The target is the HTH-type transcriptional regulator NimR from Thermodesulfobacteriota.

Target sequence: MDVILDMIQALDTAPLQLPVPQDERLLKITAHIIQNPACQRRLDEWGHIIGATSRTLTRLFHKETGMSFSQWRQQARLLEALRQLACGESVTSVAMNLGYDSVSAFVAMFRKNLGSTPGQYFNSPPYK

Starting minibinder sequence: SPGPVTFSLRTIERLLALLPASEGKSDAEVRRRVDRFKEALRDVARAHSGNEVVVQLVGIFIDIADGLLPKFLERQRAARQ

Modelled complex:
């Protein structure tokens, strides 16, 4: 077993969790967020687009995913950050592509959620 | 009964963990291990083909696996020193 697998057992609040909803309205919203990870549209604006109140969408997000819309969007952005880093994008480019105002803000968010810097996440020492 | 599909850090960590088990193996064996991981993800997508978000997320994890493969091959070769 390596260090990363041992950490799974210690995580009851794993920083990257992305429960997939089944409600059709939530699917439209979440599909758009995955395709447009920098999207800043608020849930009330989504309500106007898809024909539901923001109260209804808030309740459905919590019921189906266990998290808020904003929390879900942040998780999707973390996953997209991981894709871009794995594919060789620079930390600066990833921060810009995800809509962060600064590289420092992106690095701080990434480190808080994943425990290492974006530049080091996939470049850690070999597994033991 | 089964709940909705959840992707998590465990999915990425399973990918990362499969590749240390490939140390000392040929390039072809490393590629086969990555291909098996990707095929398991495709099986999830097929089982949930009516859920666009599941299909899109599977695609993201496949991209991560493909992006990491060159790094793992480089690391495997360096470990032979």
């Amino acid at each position: 077993m390596d260090v990363i697998l041992d950490m799974i057992q210690a995580l009851d609040t794993a920083p990257l969790q992305l429960p997939v909803p089944q409600d059709e309205r939530l699917l439209k919203i979440t599909a758009h967020i995955i395709q447009n990870p920098a999207c800043q549209r608020r849930l009330d604006e989504w309500g106007h687009i898809i024909g539901a109140t923001s109260r209804t969408l808030t309740r459905l997000f919590h019921k189906e995913t266990g998290m808020s819309f904003s929390q879900w969007r942040q998780q999707a952005r973390l996953l997209e950050a991981l894709r871009q880093l794995a594919c060789g994008e620079s930390v600066t480019s990833v921060a810009m592509n995800l809509g962060y105002d600064s590289v420092s803000a992106f690095v701080a968010m990434f480190r808080k959620n994943l425990g290492s810097t974006p530049g080091q996440y996939f470049n850690s020492p070999p597994y033991k | 009964s089964p709940g909705p599909v959840t992707f998590s850090l465990r999915t990425i960590e399973r990918l990362l963990a499969l590749l240390p088990a490939s140390e000392g193996k040929s390039d072809a064996e490393v590629r086969r291990r990555v291909d098996r991981f990707k095929e398991a993800l495709r099986d999830v997508a097929r089982a949930h083909s009516g859920n666009e978000v599941v299909v899109q997320l599977v695609g993201i994890f496949i991209d991560i696996a493909d992006g990491l493969l060159p790094k793992f091959l480089e690391r495997q070769r360096a470990a032979r020193q």

None of these binders has been made or tested, so all structures and binding effects are computed predictions.

If A47I and L57I are introduced into the starting binder, the predicted verdict for binding is improvement. In helix 3, Ile57 keeps leucine's contact with target Ile34 and also reaches target Leu18, so its branching may suit this hydrophobic patch better. Position 47, in helix 2, has no lasting target contact either way. Elsewhere, binder Val53 loses target Ile34, while binder Lys71 gains hydrogen bonds to the target backbone at Leu85 and Ala86. The credit cannot be divided, and both substitutions enter the baseline, the best design so far.

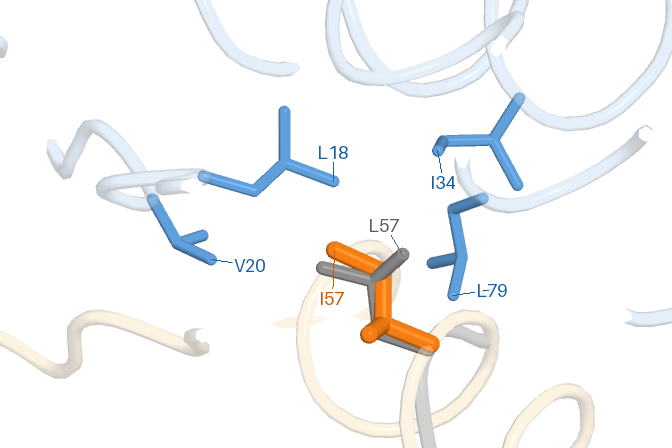
L57I beside target Leu18, Val20, Ile34 and Leu79, with the old side chain gray, the new one orange and target residues blue. Dashes in these pictures mark polar contacts in a single prediction; the text follows the consensus of the predictions, so the two can differ.

For the I12Q and L16K mutant, predicted binding deteriorates. In helix 1, Ile12 grazes target Leu82, Tyr121 and Phe122, whereas glutamine settles against Tyr121. Lysine gives up binder Leu16's contact with target Phe122, the binder shifts, and its Lys71 hydrogen bonds disappear. Polar side chains probably suit this largely hydrophobic surface poorly. The baseline stands.

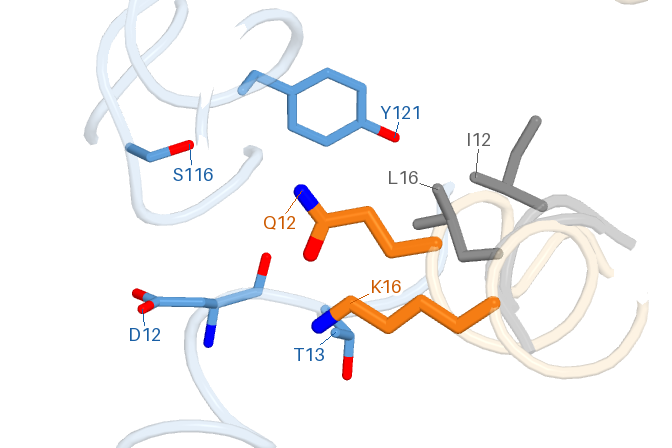
I12Q and L16K with target Asp12, Thr13, Ser116 and Tyr121, the old binder overlaid on the new pose.

E52P with K71R is predicted to render the binder neither more nor less potent, so neither is kept. Proline drops Glu52's contact with target Ala31, and Arg71 bonds to the target backbone at Leu85 but not Ala86. These helix 3 contacts seem to contribute little.

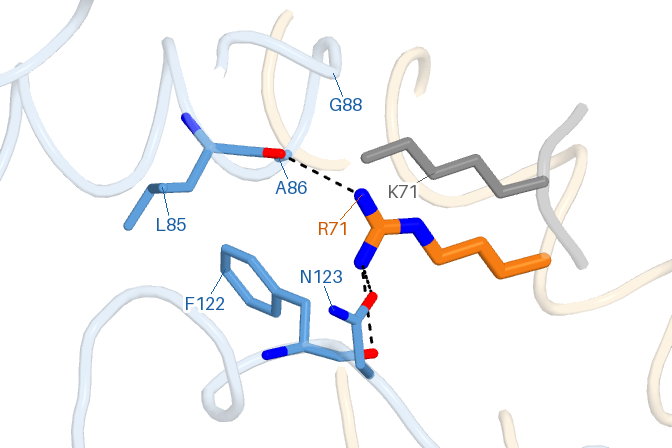
K71R near target Leu85, Ala86 and Phe122.

If T6M and Q56W are introduced, the expected verdict is severe impairment. Binder Gln56 rests against target Ile34 and Gln35, while tryptophan reaches Leu18, Ile34, Ala76 and Leu79 in an altered pose. In the binder's strand, Met6 only brushes target Pro19, where threonine sat firmly. Binder Phe7 and Leu9 lose their backbone hydrogen bonds to target Leu18 and Leu16, respectively. The bulky ring may win its contacts at the expense of strand pairing, though methionine could share the blame.

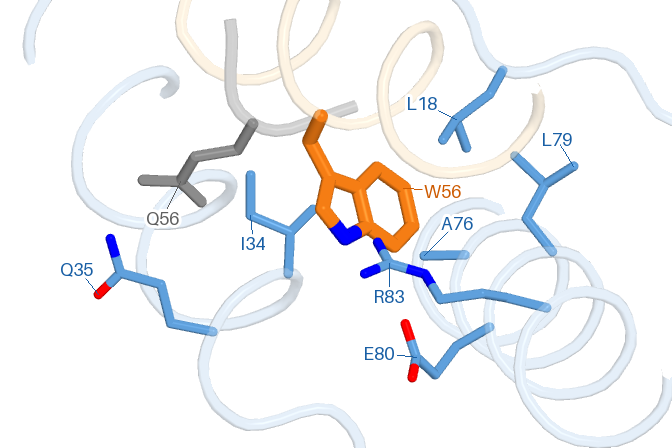
Q56W among target Leu18, Ile34, Gln35, Ala76 and Leu79.

For the L9V and I64L mutant, binding is expected to weaken. In helix 1, Val9 keeps the backbone hydrogen bond but trades leucine's contacts with target Leu11, Leu16 and Leu114 for Pro15. In helix 3, Leu64 retains target Leu82 and Arg83 and exchanges Ala86 for Phe122. Both substitutions preserve hydrophobicity, which suggests a problem of shape or reach.

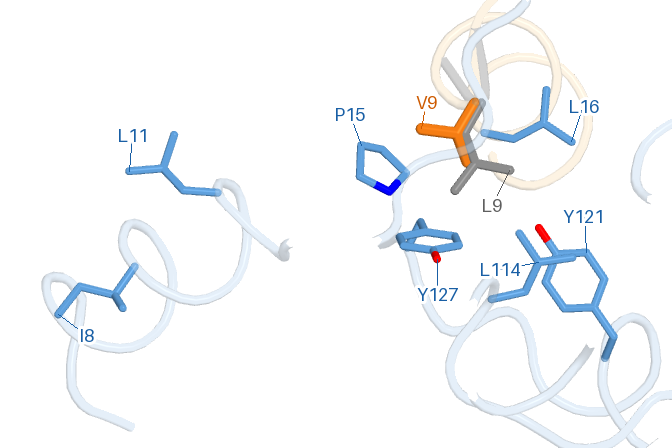
L9V with target Leu11, Pro15, Leu16 and Leu114.

F7R with I12Q renders the binder far less potent in the prediction. Binder Phe7 pairs with the backbone of target Leu18 and leans on target Val20, but arginine holds neither. Gln12 merely skims target Leu114 and Gly115, away from isoleucine's former partners. Binder Val5, Thr6 and Leu9 lose contacts along the target strand, and the displaced binder instead sets Phe37 and Phe61 against target Met7 and Leu11. A charge replacing the aromatic ring plausibly disrupts the pairing, although I12Q may contribute.

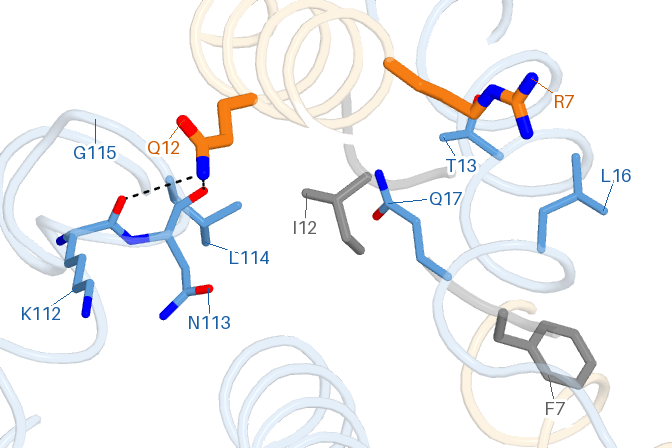
F7R and I12Q near target Leu16, Gln17, Leu114 and Gly115, the old binder overlaid on the new pose.

If I12T and L18I are introduced, the computed verdict is impairment. Thr12, like isoleucine, lightly touches target Leu82, Tyr121 and Phe122, and binder position 18 has no stable target contact before or after. The contacts do not explain the loss, though both substitutions might affect the stability of helix 1.

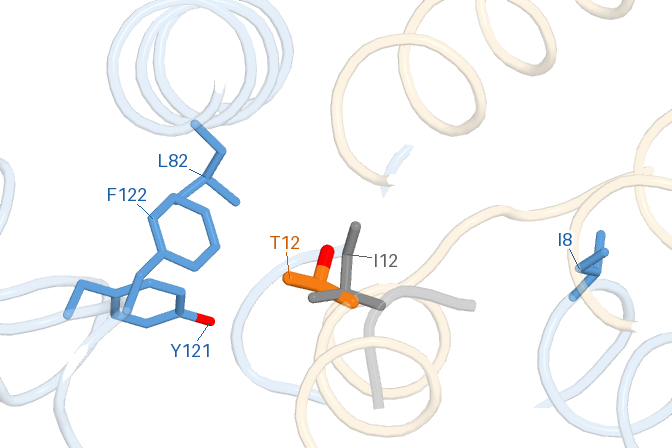
I12T beside target Leu82, Tyr121 and Phe122.

For the E52V and R75Y mutant, modelled binding persists essentially unchanged. Val52 loosens the contact with target Ala31, which binder Gln56 picks up. Farther along helix 3, Arg75 grazes target Phe122 and Asn123, and tyrosine grazes only Asn123. Binder Lys71 loses its hydrogen bonds without evident cost, suggesting that they are dispensable. Neither substitution is kept.

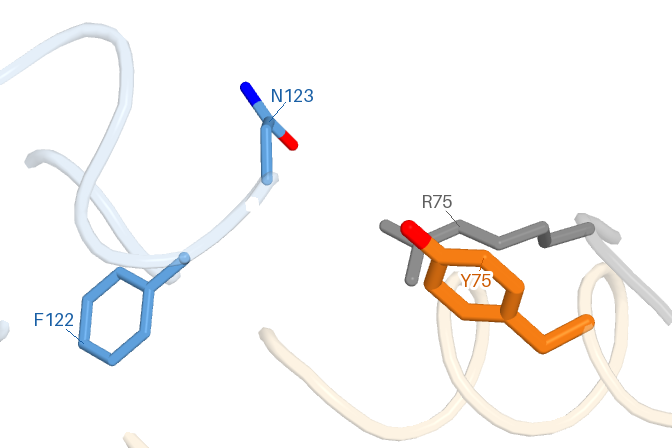
R75Y near target Phe122 and Asn123.

L9Q with E52R leaves predicted potency about the same, and the baseline stays. Gln9 preserves the backbone bond to target Leu16 while exchanging leucine's hydrophobic partners for target Pro15. Arg52 reaches target Leu27 as well as Ala31, and binder Ile12 closes on target Leu82. Since Val9 made a similar exchange, I64L becomes the likelier cause of that earlier loss, unless the new contacts here mask a cost.

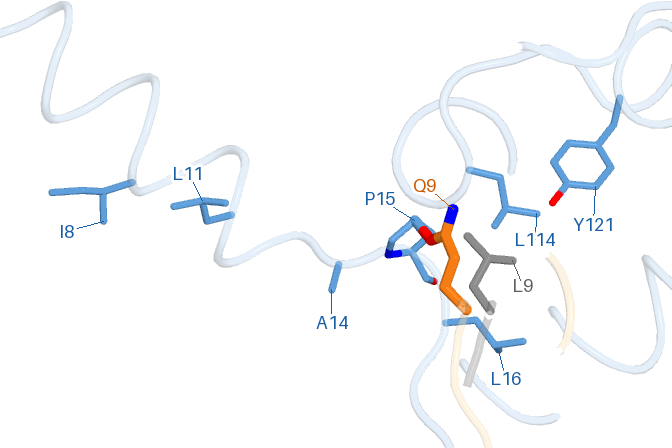
L9Q among target Leu11, Pro15, Leu16 and Leu114.

If E52V and R75M are introduced, the predicted verdict is no appreciable change. Val52 again only brushes target Ala31, and Met75 gives up arginine's faint contacts with target Phe122 and Asn123. Neither original charge appears important, as fits positions at the rim of an interface. The baseline is retained.

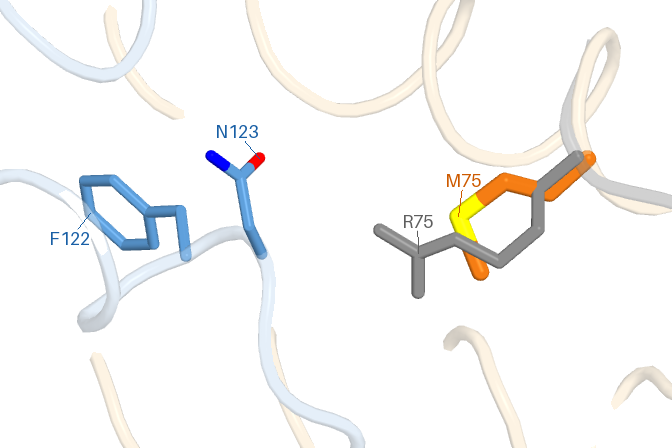
R75M with target Phe122 and Asn123.

For the I12T and I64R mutant, predicted binding deteriorates sharply. The binder cannot be placed reliably, so its new contacts are unknown. In the baseline, Ile64 nestles against target Leu82, Arg83 and Ala86, and arginine would bring a long, positive side chain beside that target arginine. This may explain why the loss exceeds that of the earlier mutant containing I12T.

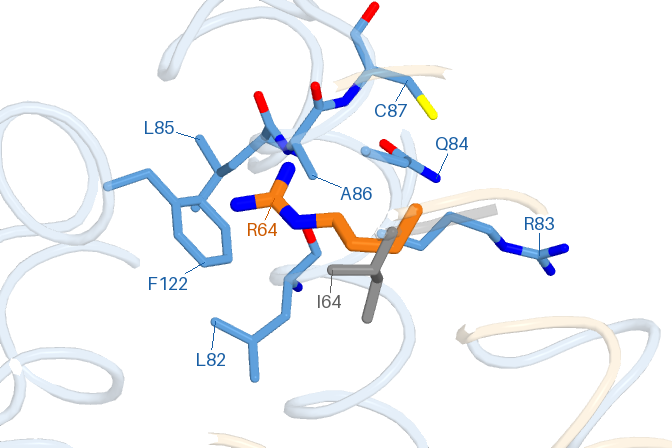
I64R overlaid on the earlier design's pose, near target Leu82, Arg83 and Ala86.

S8T with K25E is predicted to render the binder more potent, and both join the baseline. In the strand, Ser8 lightly touches target Leu16 and Gln17, and threonine just Leu16. Binder loop position 25 has no persistent target contact in either form, so the contacts offer no explanation. Threonine's preference for strands or the shift in overall charge might help.

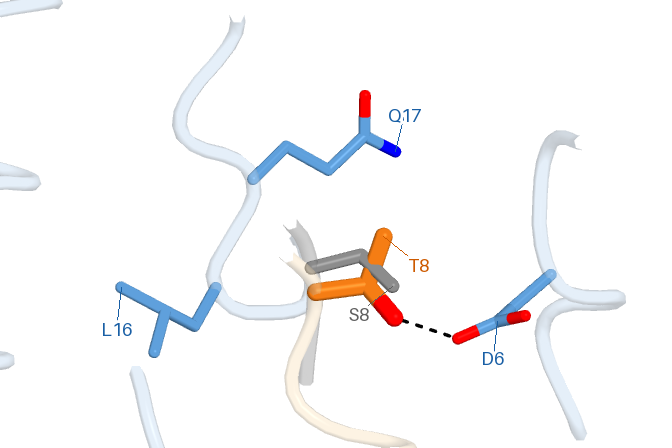
S8T beside target Asp6, Leu16 and Gln17.

If F7G and I64L are introduced into this new baseline, the expected verdict is severe impairment. Gly7 loses phenylalanine's hold on target Leu18 and Val20 and only skims Gln17. Leu64 keeps target Leu82 but loses Arg83 and Ala86. The binder moves, its neighboring strand contacts break, and its Pro4 lands against target Gln17, Pro19 and Met67. Glycine removes the ring and makes the backbone more flexible, which probably adds to any cost of I64L.

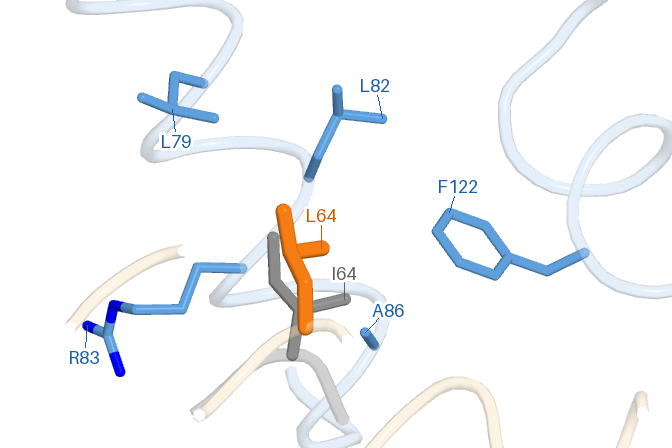
I64L among target Leu82, Arg83, Ala86 and Phe122.

For the P4S and Q56L mutant, binding is expected to stay much the same, and neither is adopted. Binder loop position 4 grazes target Gln22 as either proline or serine. Leu56 keeps target Ile34 and Gln35 and adds Ala31, a reminder that an extra contact need not bring a benefit.

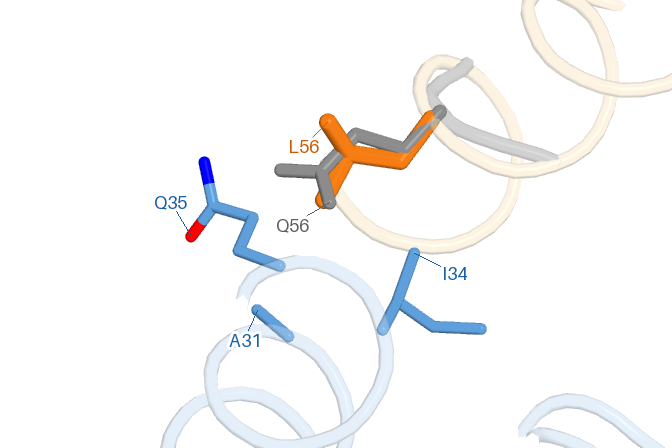
Q56L beside target Ala31, Ile34 and Gln35.

F7W with D63N renders the modelled binder far less potent. Trp7 loses phenylalanine's contacts with target Leu18 and Val20, perhaps because the larger ring does not fit. In helix 3, Asn63 still lies against target Arg83 but, being neutral, cannot keep aspartate's salt bridge. Either loss could matter.

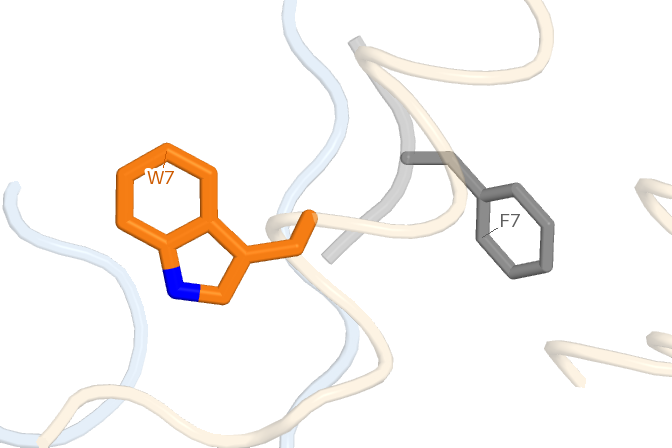
F7W with the old binder overlaid on the new pose and no target residue near enough to draw.

If F7H and E52D are introduced, the computed verdict is severe impairment. His7 lets go of target Leu18 and Val20, and Asp52 of target Ala31. The binder repositions, and its Val5 and Leu9 lose their backbone bonds to the target. Because position 52 tolerates several other residues, the smaller, more polar ring at position 7 is the likelier cause.

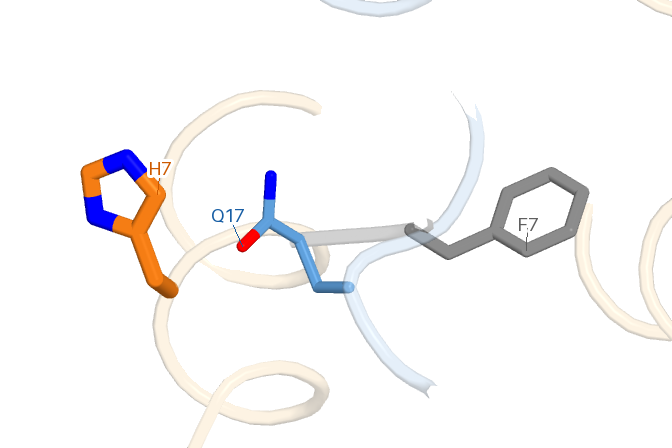
F7H near target Gln17, the old binder overlaid on the new pose.

For the T8S and Q56L mutant, predicted binding is about unchanged, so the baseline holds. Ser8 regains a light touch on target Gln17, and Leu56 again adds target Ala31. Restoring serine has little apparent cost, hinting that K25E mattered in the earlier gain, although no mutant tests it alone.

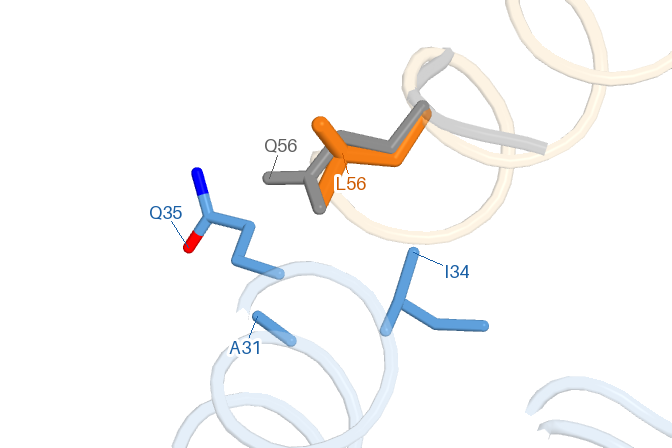
Q56L with target Ala31, Ile34 and Gln35.

A17Y with L68M is predicted to render the binder less potent, and neither is kept. In helix 1, Ala17 scarcely reaches target Pro126, whereas tyrosine presses against Pro125 and Pro126. In helix 3, Met68 preserves leucine's contacts with target Ala86 and Phe122. The pose changes, with binder Glu13 meeting target Pro126 and binder Leu16 leaving target Phe122. The added bulk may lever helix 1 out of place.

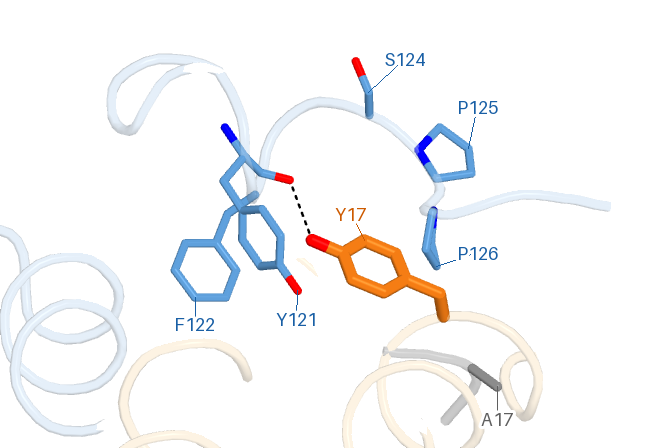
A17Y near target Phe122, Pro125 and Pro126.

The best design overall carries S8T, K25E, A47I and L57I. It is predicted to bind better than the starting binder, and its interface is modelled with confidence.

Final sequence: SPGPVTFTLRTIERLLALLPASEGESDAEVRRRVDRFKEALRDVARIHSGNEVVVQIVGIFIDIADGLLPKFLERQRAARQ

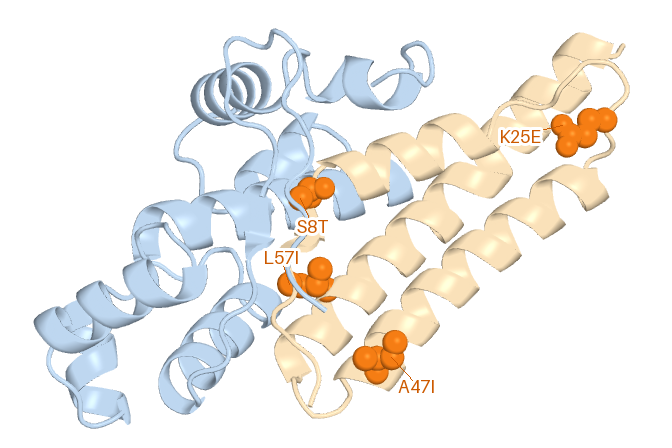
The final complex, with the target pale blue, the binder pale orange and side chains that differ from the start as orange spheres.

The predictions favor a binder that pairs with the target's strand, through backbone hydrogen bonds from binder Val5, Phe7 and Leu9 to target Val20, Leu18 and Leu16, respectively. Phenylalanine looks best suited to position 7: every mutant with arginine, glycine, tryptophan or histidine there fares far worse, though each carries a second substitution.

They also favor a hydrophobic face on helix 3, made of Val53, Val54, Ile57, Ile60, Phe61, Ile64 and Leu68, with isoleucine preferred at 64 and an acidic Asp63 facing target Arg83. In helix 1, nonpolar Ile12 and Leu16 appear to suit the surface around target Phe122. Binder positions 4, 52, 71 and 75 seem permissive, and position 56 accepts glutamine or leucine. Thr8, Glu25 and Ile47 are worth retaining, although their individual roles are unresolved. The changes to avoid are those that accompany predicted losses: polar or charged residues at 12, 16 and 64, large rings at 17 and 56, and anything that gains contacts by sacrificing the strand pairing.